# Tuning a helical minibinder against a cupin domain

A phenylalanine sat in a surface loop of the target, a cupin type-1 domain-containing protein, with tyrosines, a tryptophan and several charged residues nearby. The design facing this site was a helical minibinder of 66 residues. All structures and binding effects described here were computed, not measured.

Target sequence: MDKEKLIQEAYLVSHKIEENGNFPNNPIYPLMIYKGAFLIHPDDKIDVIKTVFAQNGYSNAWAGGIFDYHHYHSNTHEVMGVYCGNADVQFGGEHGVCIELDKGDVVVIPAGVAHKRLRASDDFTVLGAYPKGSEYNMKYGKPEERPEADEDIEKVDKPDNDPVYGNSGHLFECWYNQQCKNV

Starting binder: SDKEEAFRLLRELEELLRRIMRTEDRKELEKRAREVQKRLSKYAEEDEEVFDRYPEITEKYRPYVN

In silico complex, binder last:
């Protein structure tokens, strides 16, 4: 795999997602979308994404779609790379931010940030992975999940590396320095 | 009733996902599964018992869910 030809400079979109009803979301780390981070060629297998994520410390990967109900993980952050197709995904719970994800995009989802697929092309496929290969839990925005979920979210530390750019990139700008700008 | 229909769709979805797991030529099965999921997503927003069951199915068969 030629990592230099696969990875390109993304256009960053970021959103700090505040608490929303029964969804704690993450008041510290913004949701980050790296638009066009991967230049995926027709002959590339989904494993090209898995390899980049694993090299940067994100593993325990899966391939598939995004569930069509609100859910979040209170015990880990999550990264997804879009291998194929497109989808509209709502982040943050009811009335939350709706974002179109397209082939080549990467989304970095802070622990606690709810997500729900609203629409997807038939071929929509992502590769999801977790810092240090964490075993993720499933939360649905039920009242009894809190405040334990909030406490768990607060304990999830920042990943060591950017999932795409390694020892550089937007993770450091946005989560470490908290100086993320929507450009 | 809507609840009876939702539970029928829950059973149908699980059967579809089992068949998808066993089938190489699964395009039509996948199309039907997406239709069933779309309807179940709406029922799950309206009925807590449906919402308790729906994610159990999709999460069990995660590799085969779009």
């Amino acid at each position: 795999m030629d990592k230099e030809k696969l990875i390109q400079e993304a256009y960053l979109v970021s959103h700090k997602i505040e608490e929303n009803g029964n969804f704690p979301n993450n008041p510290i780390y913004p949701l980050m979308i790296y638009k066009g981070a991967f230049l995926i060629h027709p002959d590339d297998k989904i494993d090209v994404i898995k390899t980049v994520f694993a090299q940067n410390g994100y593993s325990n990967a899966w391939a598939g779609g995004i569930f069509d109900y609100h859910h979040y993980h209170s015990n880990t952050h999550e990264v997804m790379g879009v291998y194929c197709g497109n989808a509209d995904v709502q982040f943050g719970g009811e009335h939350g931010v709706c974002i179109e994800l397209d082939k080549g995009d990467v989304v970095v989802i802070p622990a606690g940030v709810a997500h729900k697929r609203l629409r997807a092309s038939d071929d929509f496929t992502v590769l999801g992975a977790y810092p240090k290969g964490s075993e993720y839990n499933m939360k649905y925005g039920k009242p009894e999940e809190r405040p334990e979920a909030d406490e768990d979210i607060e304990k999830v530390d920042k990943p060591d590396n950017d999932p795409v750019y390694g020892n550089s990139g937007h993770l450091f700008e946005c989560w470490y320095n908290q100086q993320c700008k929507n450009v | 009733s809507d609840k009876e229909e939702a539970f029928r769709l829950l059973r149908e979805l699980e059967e579809l996902l089992r068949r998808i797991m066993r089938t190489e030529d699964r395009k039509e099965l996948e199309k039907r599964a997406r239709e069933v999921q779309k309807r179940l997503s709406k029922y799950a927003e309206e009925d807590e018992e449906v919402f308790d069951r729906y994610p159990e199915i999709t999460e069990k068969y995660r590799p085969y869910v779009n």

Each candidate was compared with the parent sequence, meaning the best design up to that point.

## Helix 3 and the aromatic patch

The first candidate was Y54->R/R62->M, both on helix 3. Binder Y54 had rested against target D68 and Y69, hydrogen bonding to D68, while binder R62 had lain across target W62 and F67 and hydrogen bonded to Y136. The pair was predicted to render the binder far less potent than the parent sequence. No reliable bound arrangement emerged. Methionine could not copy arginine's hydrogen bonding, and position 54 had lost its ring, but either change could have been responsible.

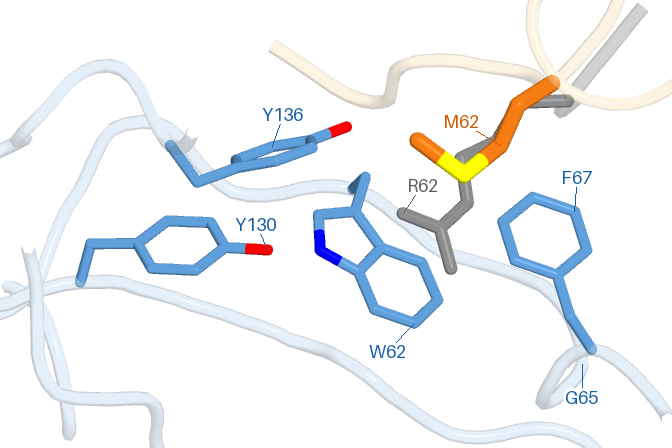
Binder R62->M near target W62, F67 and Y136, with the old side chain in gray, the new one in orange and target residues in blue. Here and below, any dashes link polar atoms that lie close in one sampled model; the description keeps to bonds found in a majority of the models.

R62->E alone reversed the charge of the side chain that had reached target W62, F67 and Y136. This variant behaved as a severely compromised binder in the calculations, with no dependable placement. Glutamate was probably too short to cover the rings, and it lacked the flat, positive group that lets arginine stack on aromatics while donating hydrogen bonds.

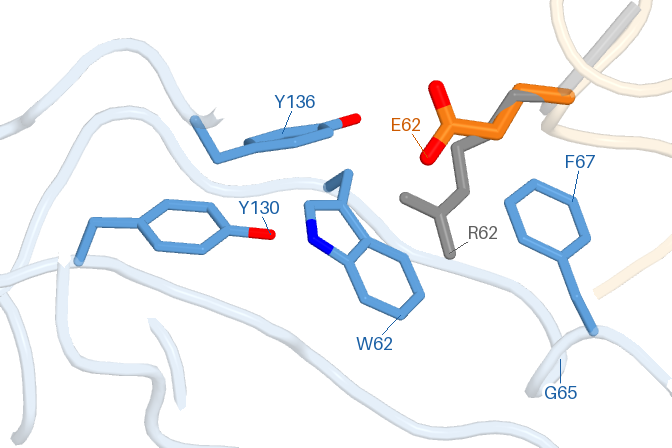
Binder R62->E, overlaid on the parent's pose, near target W62, F67 and Y136.

E59->L/R62->W replaced the same arginine along with binder E59, which had contacted target F67, M138 and Y140 and hydrogen bonded to Y69 and Y140. The prediction was a large regression from the parent sequence. The complex could not be modelled with confidence, but the result suggested that hydrophobic bulk was a poor trade for bonds to the target's tyrosines.

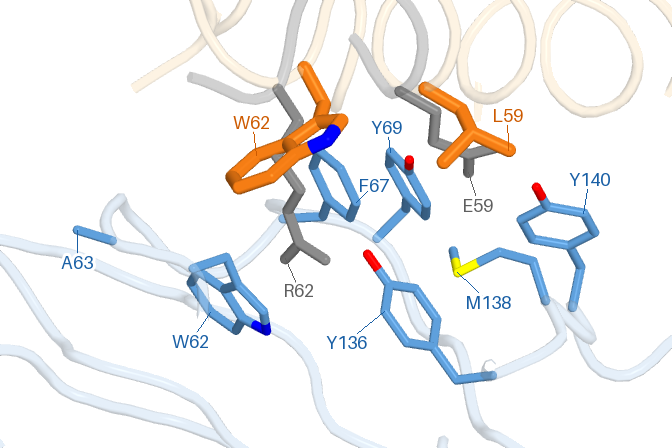
Binder E59->L/R62->W among target W62, F67, Y69, Y136, M138 and Y140.

In Q37->Y/P55->E, the helix 2 glutamine had only grazed target D68 and R117, whereas the helix 3 proline had sat against target Y69 and Y140. With these substitutions, predicted binding suffered. Binder Y37 hardly reached the target, and E55 kept the proline's contacts while adding a hydrogen bond to target Y140. However, binder S41 lost its bond to the target D68 backbone, binder F51 left target K142, and binder E59 lost its bond to target Y69. The new bond may have come at the expense of the surrounding fit.

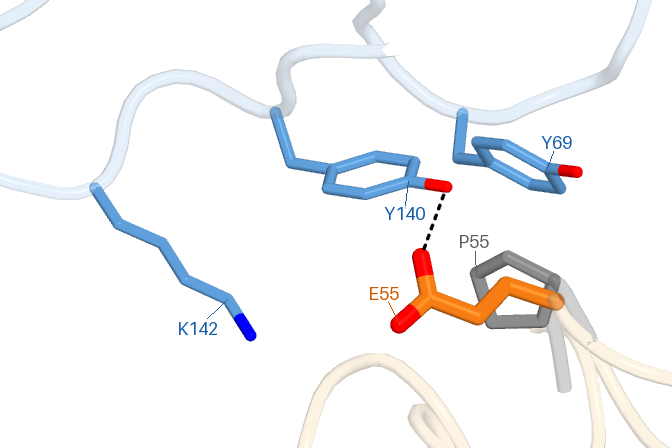
Binder P55->E beside target Y69, Y140 and K142.

P55->L/E59->W enlarged two residues that had both touched target Y69 and Y140. Computed affinity went down. Binder L55 still met those tyrosines, but W59 lay against target Y136 and M138 without the glutamate's hydrogen bonds. Binder R62 lost its hold on target W62 and Y136, and the binder's S41 bond disappeared. The tryptophan had plausibly intruded on the arginine's space.

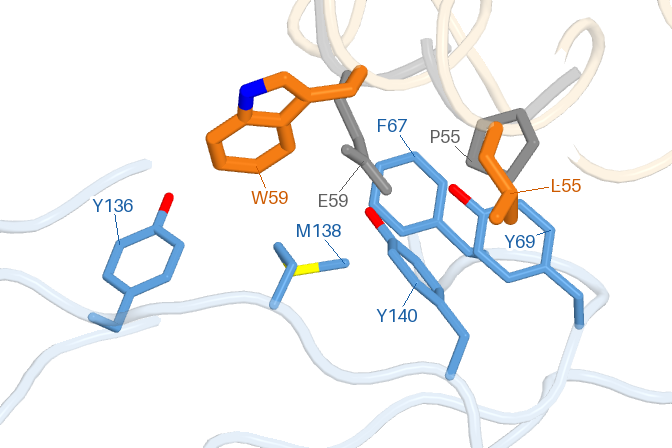
Binder P55->L/E59->W with target F67, Y69, Y136, M138 and Y140.

Y54->L removed the ring that had leaned on target D68 and Y69 and hydrogen bonded to D68. It was expected to leave the binder much less potent, and no trustworthy complex was found. Leucine preserved hydrophobic character, so the tyrosine's reach, flat shape or hydroxyl probably mattered.

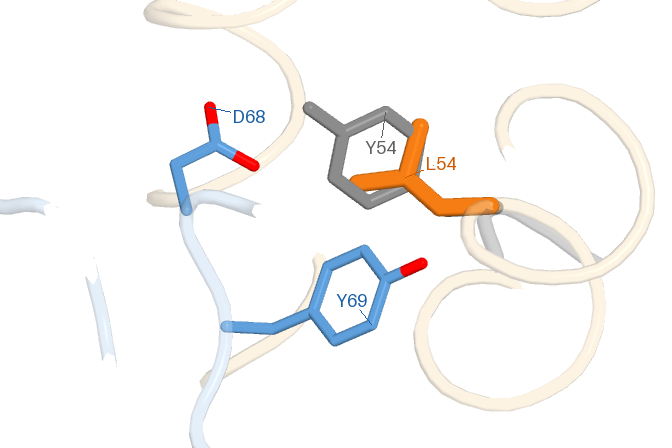
Binder Y54->L, superimposed on the parent's pose, beside target D68 and Y69.

## The target's F67 loop and the binder's tail

T58->F changed a helix 3 threonine that had touched target F67 and hydrogen bonded to target Y69. The variant was modelled as a badly compromised binder, with no clear docking position. Phenylalanine could not make that bond and may have been too large for the space.

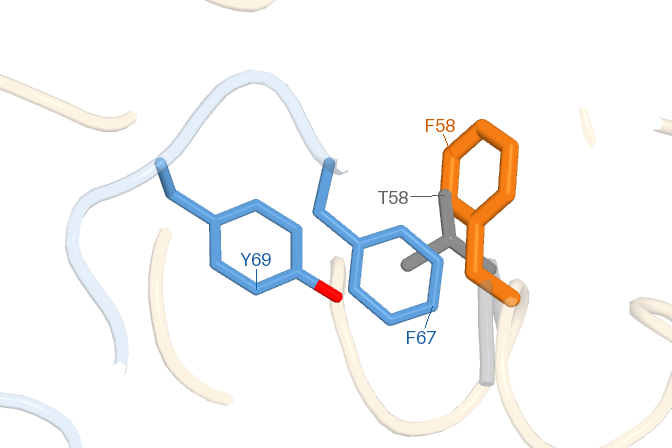
Binder T58->F, overlaid on the parent's pose, with target F67 and Y69.

T58->W/N66->P altered that threonine and the binder's terminal asparagine, which had lightly brushed target G65, R117, D122 and F124. This was a predicted regression from the parent sequence. Binder W58 contacted target F67 without bonding to Y69, and binder P66 only skimmed target G65. Binder Q37 settled against target D68, while the binder's S41 bond and its F51 contact with target K142 were lost. The helices may have shifted to accommodate the larger ring.

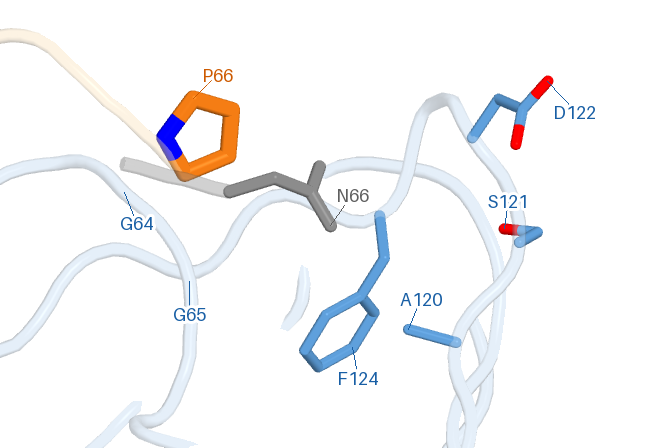
Binder N66->P near target G65, D122 and F124.

T58->W/V65->Y paired the same tryptophan with a change to the tail valine, which had lain at the fringe of target G64, G65 and F67. Here, modelled binding suffered greatly, and the binder found no convincing position. Since the previous candidate had lost less with the same W58, the differences in the tail likely deepened the loss.

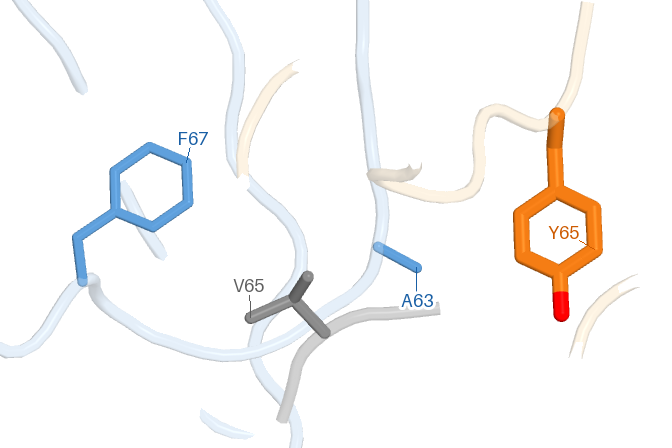
Binder V65->Y, placed on the parent's pose, near target A63 and F67.

R62->W/V65->I modestly enlarged that valine and replaced the arginine spanning target W62, F67 and Y136. Predicted affinity fell. The binder's new tryptophan contacted target W62, G65 and F67, and its isoleucine also reached target F67, but the hydrogen bond to target Y136 was gone. Extra nonpolar contact apparently did not compensate for the arginine.

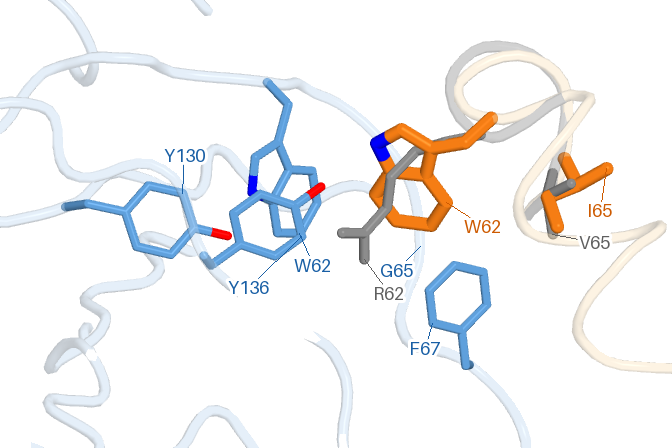
Binder R62->W/V65->I against target W62, G65, F67 and Y136.

## Around target Y140 and along helix 2

F51->R/E59->Y replaced a helix 3 phenylalanine that had rested on target Y140 and K142, plus the glutamate bonded to target Y69 and Y140. The calculations suggested a far less potent binder. R51 made no lasting contact, and binder Y59 lay against target Y136 and M138. Binder R62 no longer rested on target W62, nor binder R34 on target D122. As with tryptophan, a ring at position 59 may have disturbed binder R62, and a positive charge near target K142 was probably unhelpful.

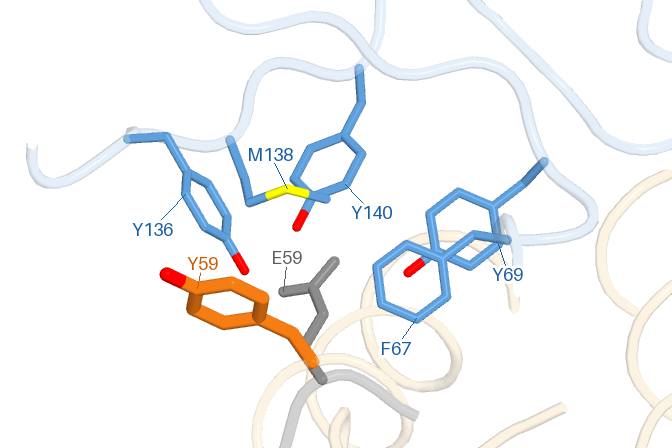
Binder E59->Y among target F67, Y69, Y136, M138 and Y140.

E59->W/R62->I exchanged the charged side chains that had bonded to target Y69, Y140 and Y136 for hydrophobic ones. It behaved in the predictions as a heavily compromised binder. No reliable complex was available to inspect, though the result again fitted a need for polar groups beside these tyrosines.

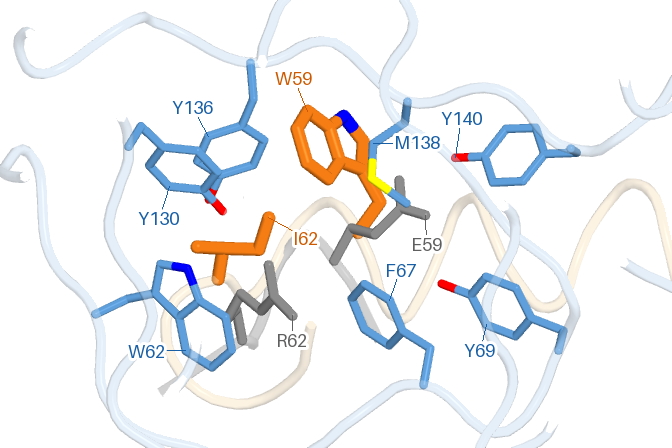
Binder E59->W/R62->I with target W62, F67, Y69, Y136 and Y140.

R34->H/R62->V removed the helix 2 arginine that had formed a salt bridge with target D122 and shortened the one lying on target W62 and F67. The computed result was a steep regression, without a credible binding geometry. Every candidate lacking R62 had lost ground, so the histidine's share of the damage was unclear.

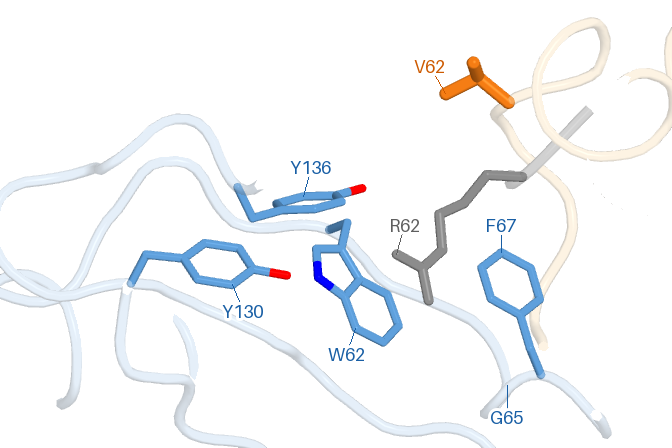
Binder R62->V, overlaid on the parent's pose, near target W62, F67 and Y136.

V36->A trimmed a helix 2 residue that had no persistent contact with the target. Predicted binding suffered sharply. The alanine also stayed clear of the target, and binder E59 lost its bond to target Y69. That hardly explained so large a drop, and the valine may instead have supported the binder's own fold. The starting design remained the parent sequence.

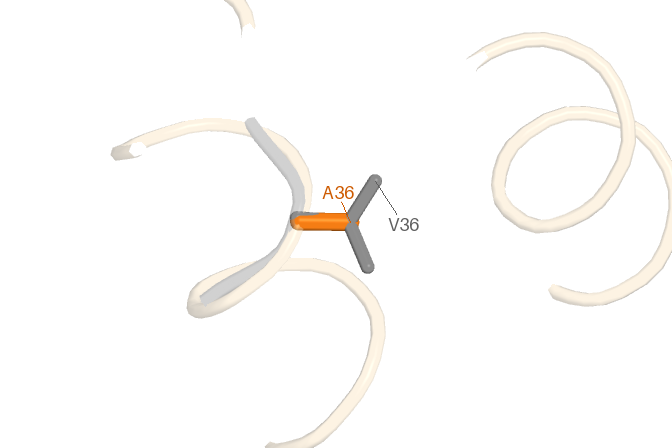
Binder V36->A, with no target residue close enough to be drawn.

## The C-terminal end and the helix surfaces

P63->Q/N66->Q changed a helix 3 proline that had grazed target A63 and the terminal asparagine loosely adjoining target G65, R117, D122 and F124. Predicted affinity went up, and this became the parent sequence. Binder Q63 still only brushed target A63, but Q66 hydrogen bonded through its backbone to target R117 and also bonded to the backbone of target D122. Glutamine's extra reach may have secured the tail, or removing proline may have relaxed the helix end. Neither substitution was tested alone.

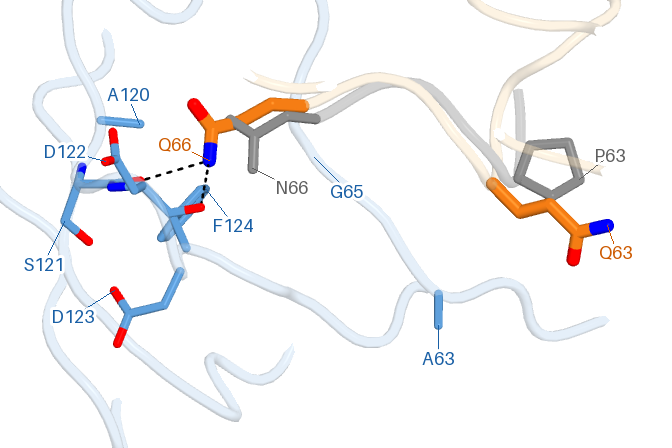
Binder P63->Q/N66->Q near target A63, G65, D122 and F124.

K38->E/E59->L altered a helix 2 lysine with no steady target contact and the glutamate that, in this parent, touched target F67, M138 and Y140 and bonded to Y140. The pair was predicted to make the binder far less potent. Binder L59 kept target F67 and M138 but lost Y140, binder R62 gained packing against target Y136, and the binder's S41 bond vanished. Losing the glutamate's hydrogen bond was a likely cause, although the charge reversal at position 38 could have contributed.

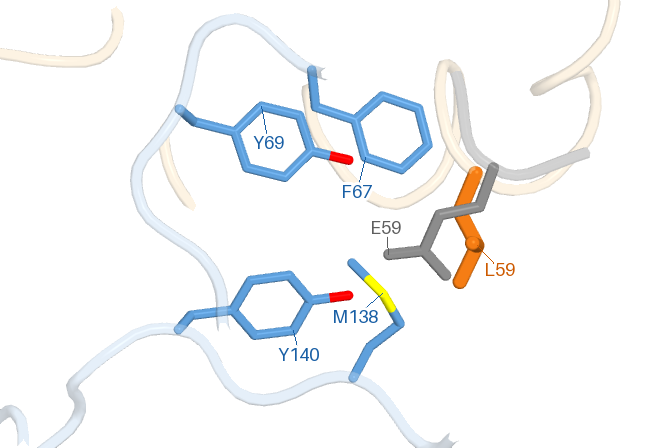
Binder E59->L beside target F67, Y69, M138 and Y140.

P55->A replaced the proline nestled against target Y69 and Y140. The variant behaved as an improved binder in the calculations and was carried forward. Alanine still touched those rings, and binder E48 gained a salt bridge to target K142. The binder's S41 bond was lost here too, which argued against its being essential. Alanine probably suited the helix while remaining small enough to fit. Glutamate and leucine had been tried here only alongside other substitutions, so a size preference was unproven.

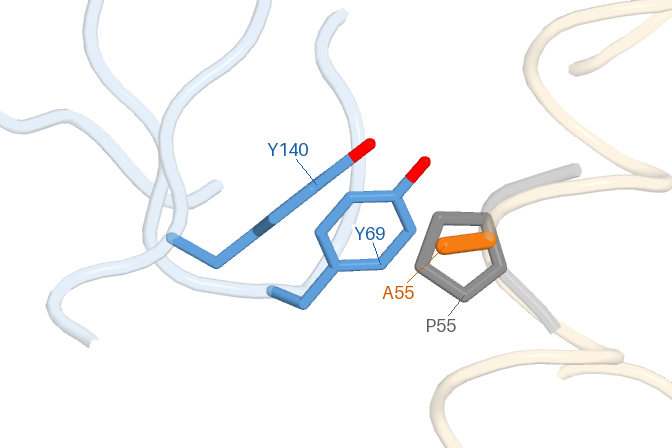
Binder P55->A against target Y69 and Y140.

R19->Q neutralized a helix 1 residue that had not engaged the target. The prediction showed essentially no change from the parent sequence, which was retained. Glutamine made no stable contact either, consistent with a position away from the interface.

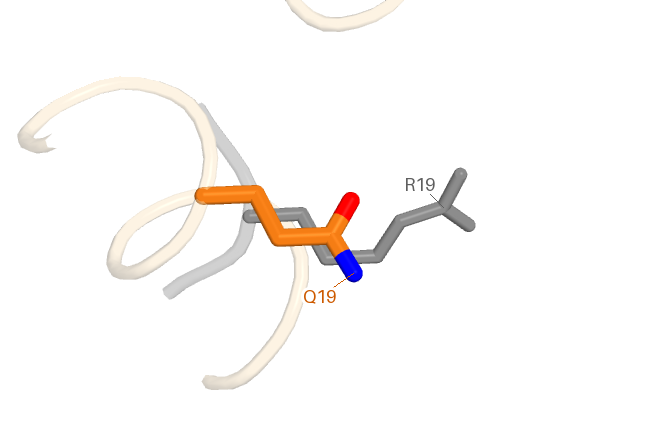
Binder R19->Q, with no target residue near enough to show.

## What the target wanted

The best design carried P55->A/P63->Q/N66->Q and was predicted to bind far better than the start, with a confidently modelled interface.

Final binder: SDKEEAFRLLRELEELLRRIMRTEDRKELEKRAREVQKRLSKYAEEDEEVFDRYAEITEKYRQYVQ

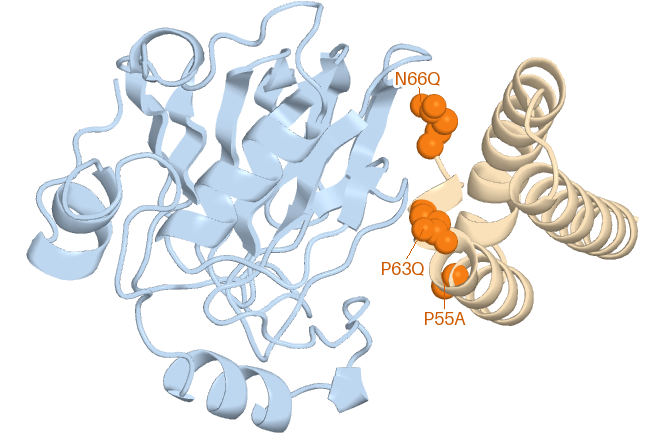
The whole final complex, with the target in pale blue, the binder in pale orange and side chains differing from the start as orange spheres.

The predictions favored a helix 3 face that combined packing with hydrogen bonding. That meant tyrosine at binder position 54 against target D68 and Y69, and a compact threonine at 58 against target F67 and Y69. It also meant glutamate at 59 bonding to target Y140, and arginine at 62 covering target W62 and F67 while bonding to Y136. Binder F51 and a small alanine at 55 supplied nonpolar contact with target Y69 and Y140.

Around that center, the favored design formed salt bridges from binder R34 to target D122, binder E45 to target K116, and binder E48 and D52 to target K142. With glutamines at 63 and 66, its tail used backbone hydrogen bonds, from V65 to the target G65 backbone and from Q66 to target R117. The predictions argued against large rings at binder positions 58 and 59, against trading the polar groups at 54, 59 or 62 for hydrophobic surface, and against trimming V36, even though it made no steady contact with the target.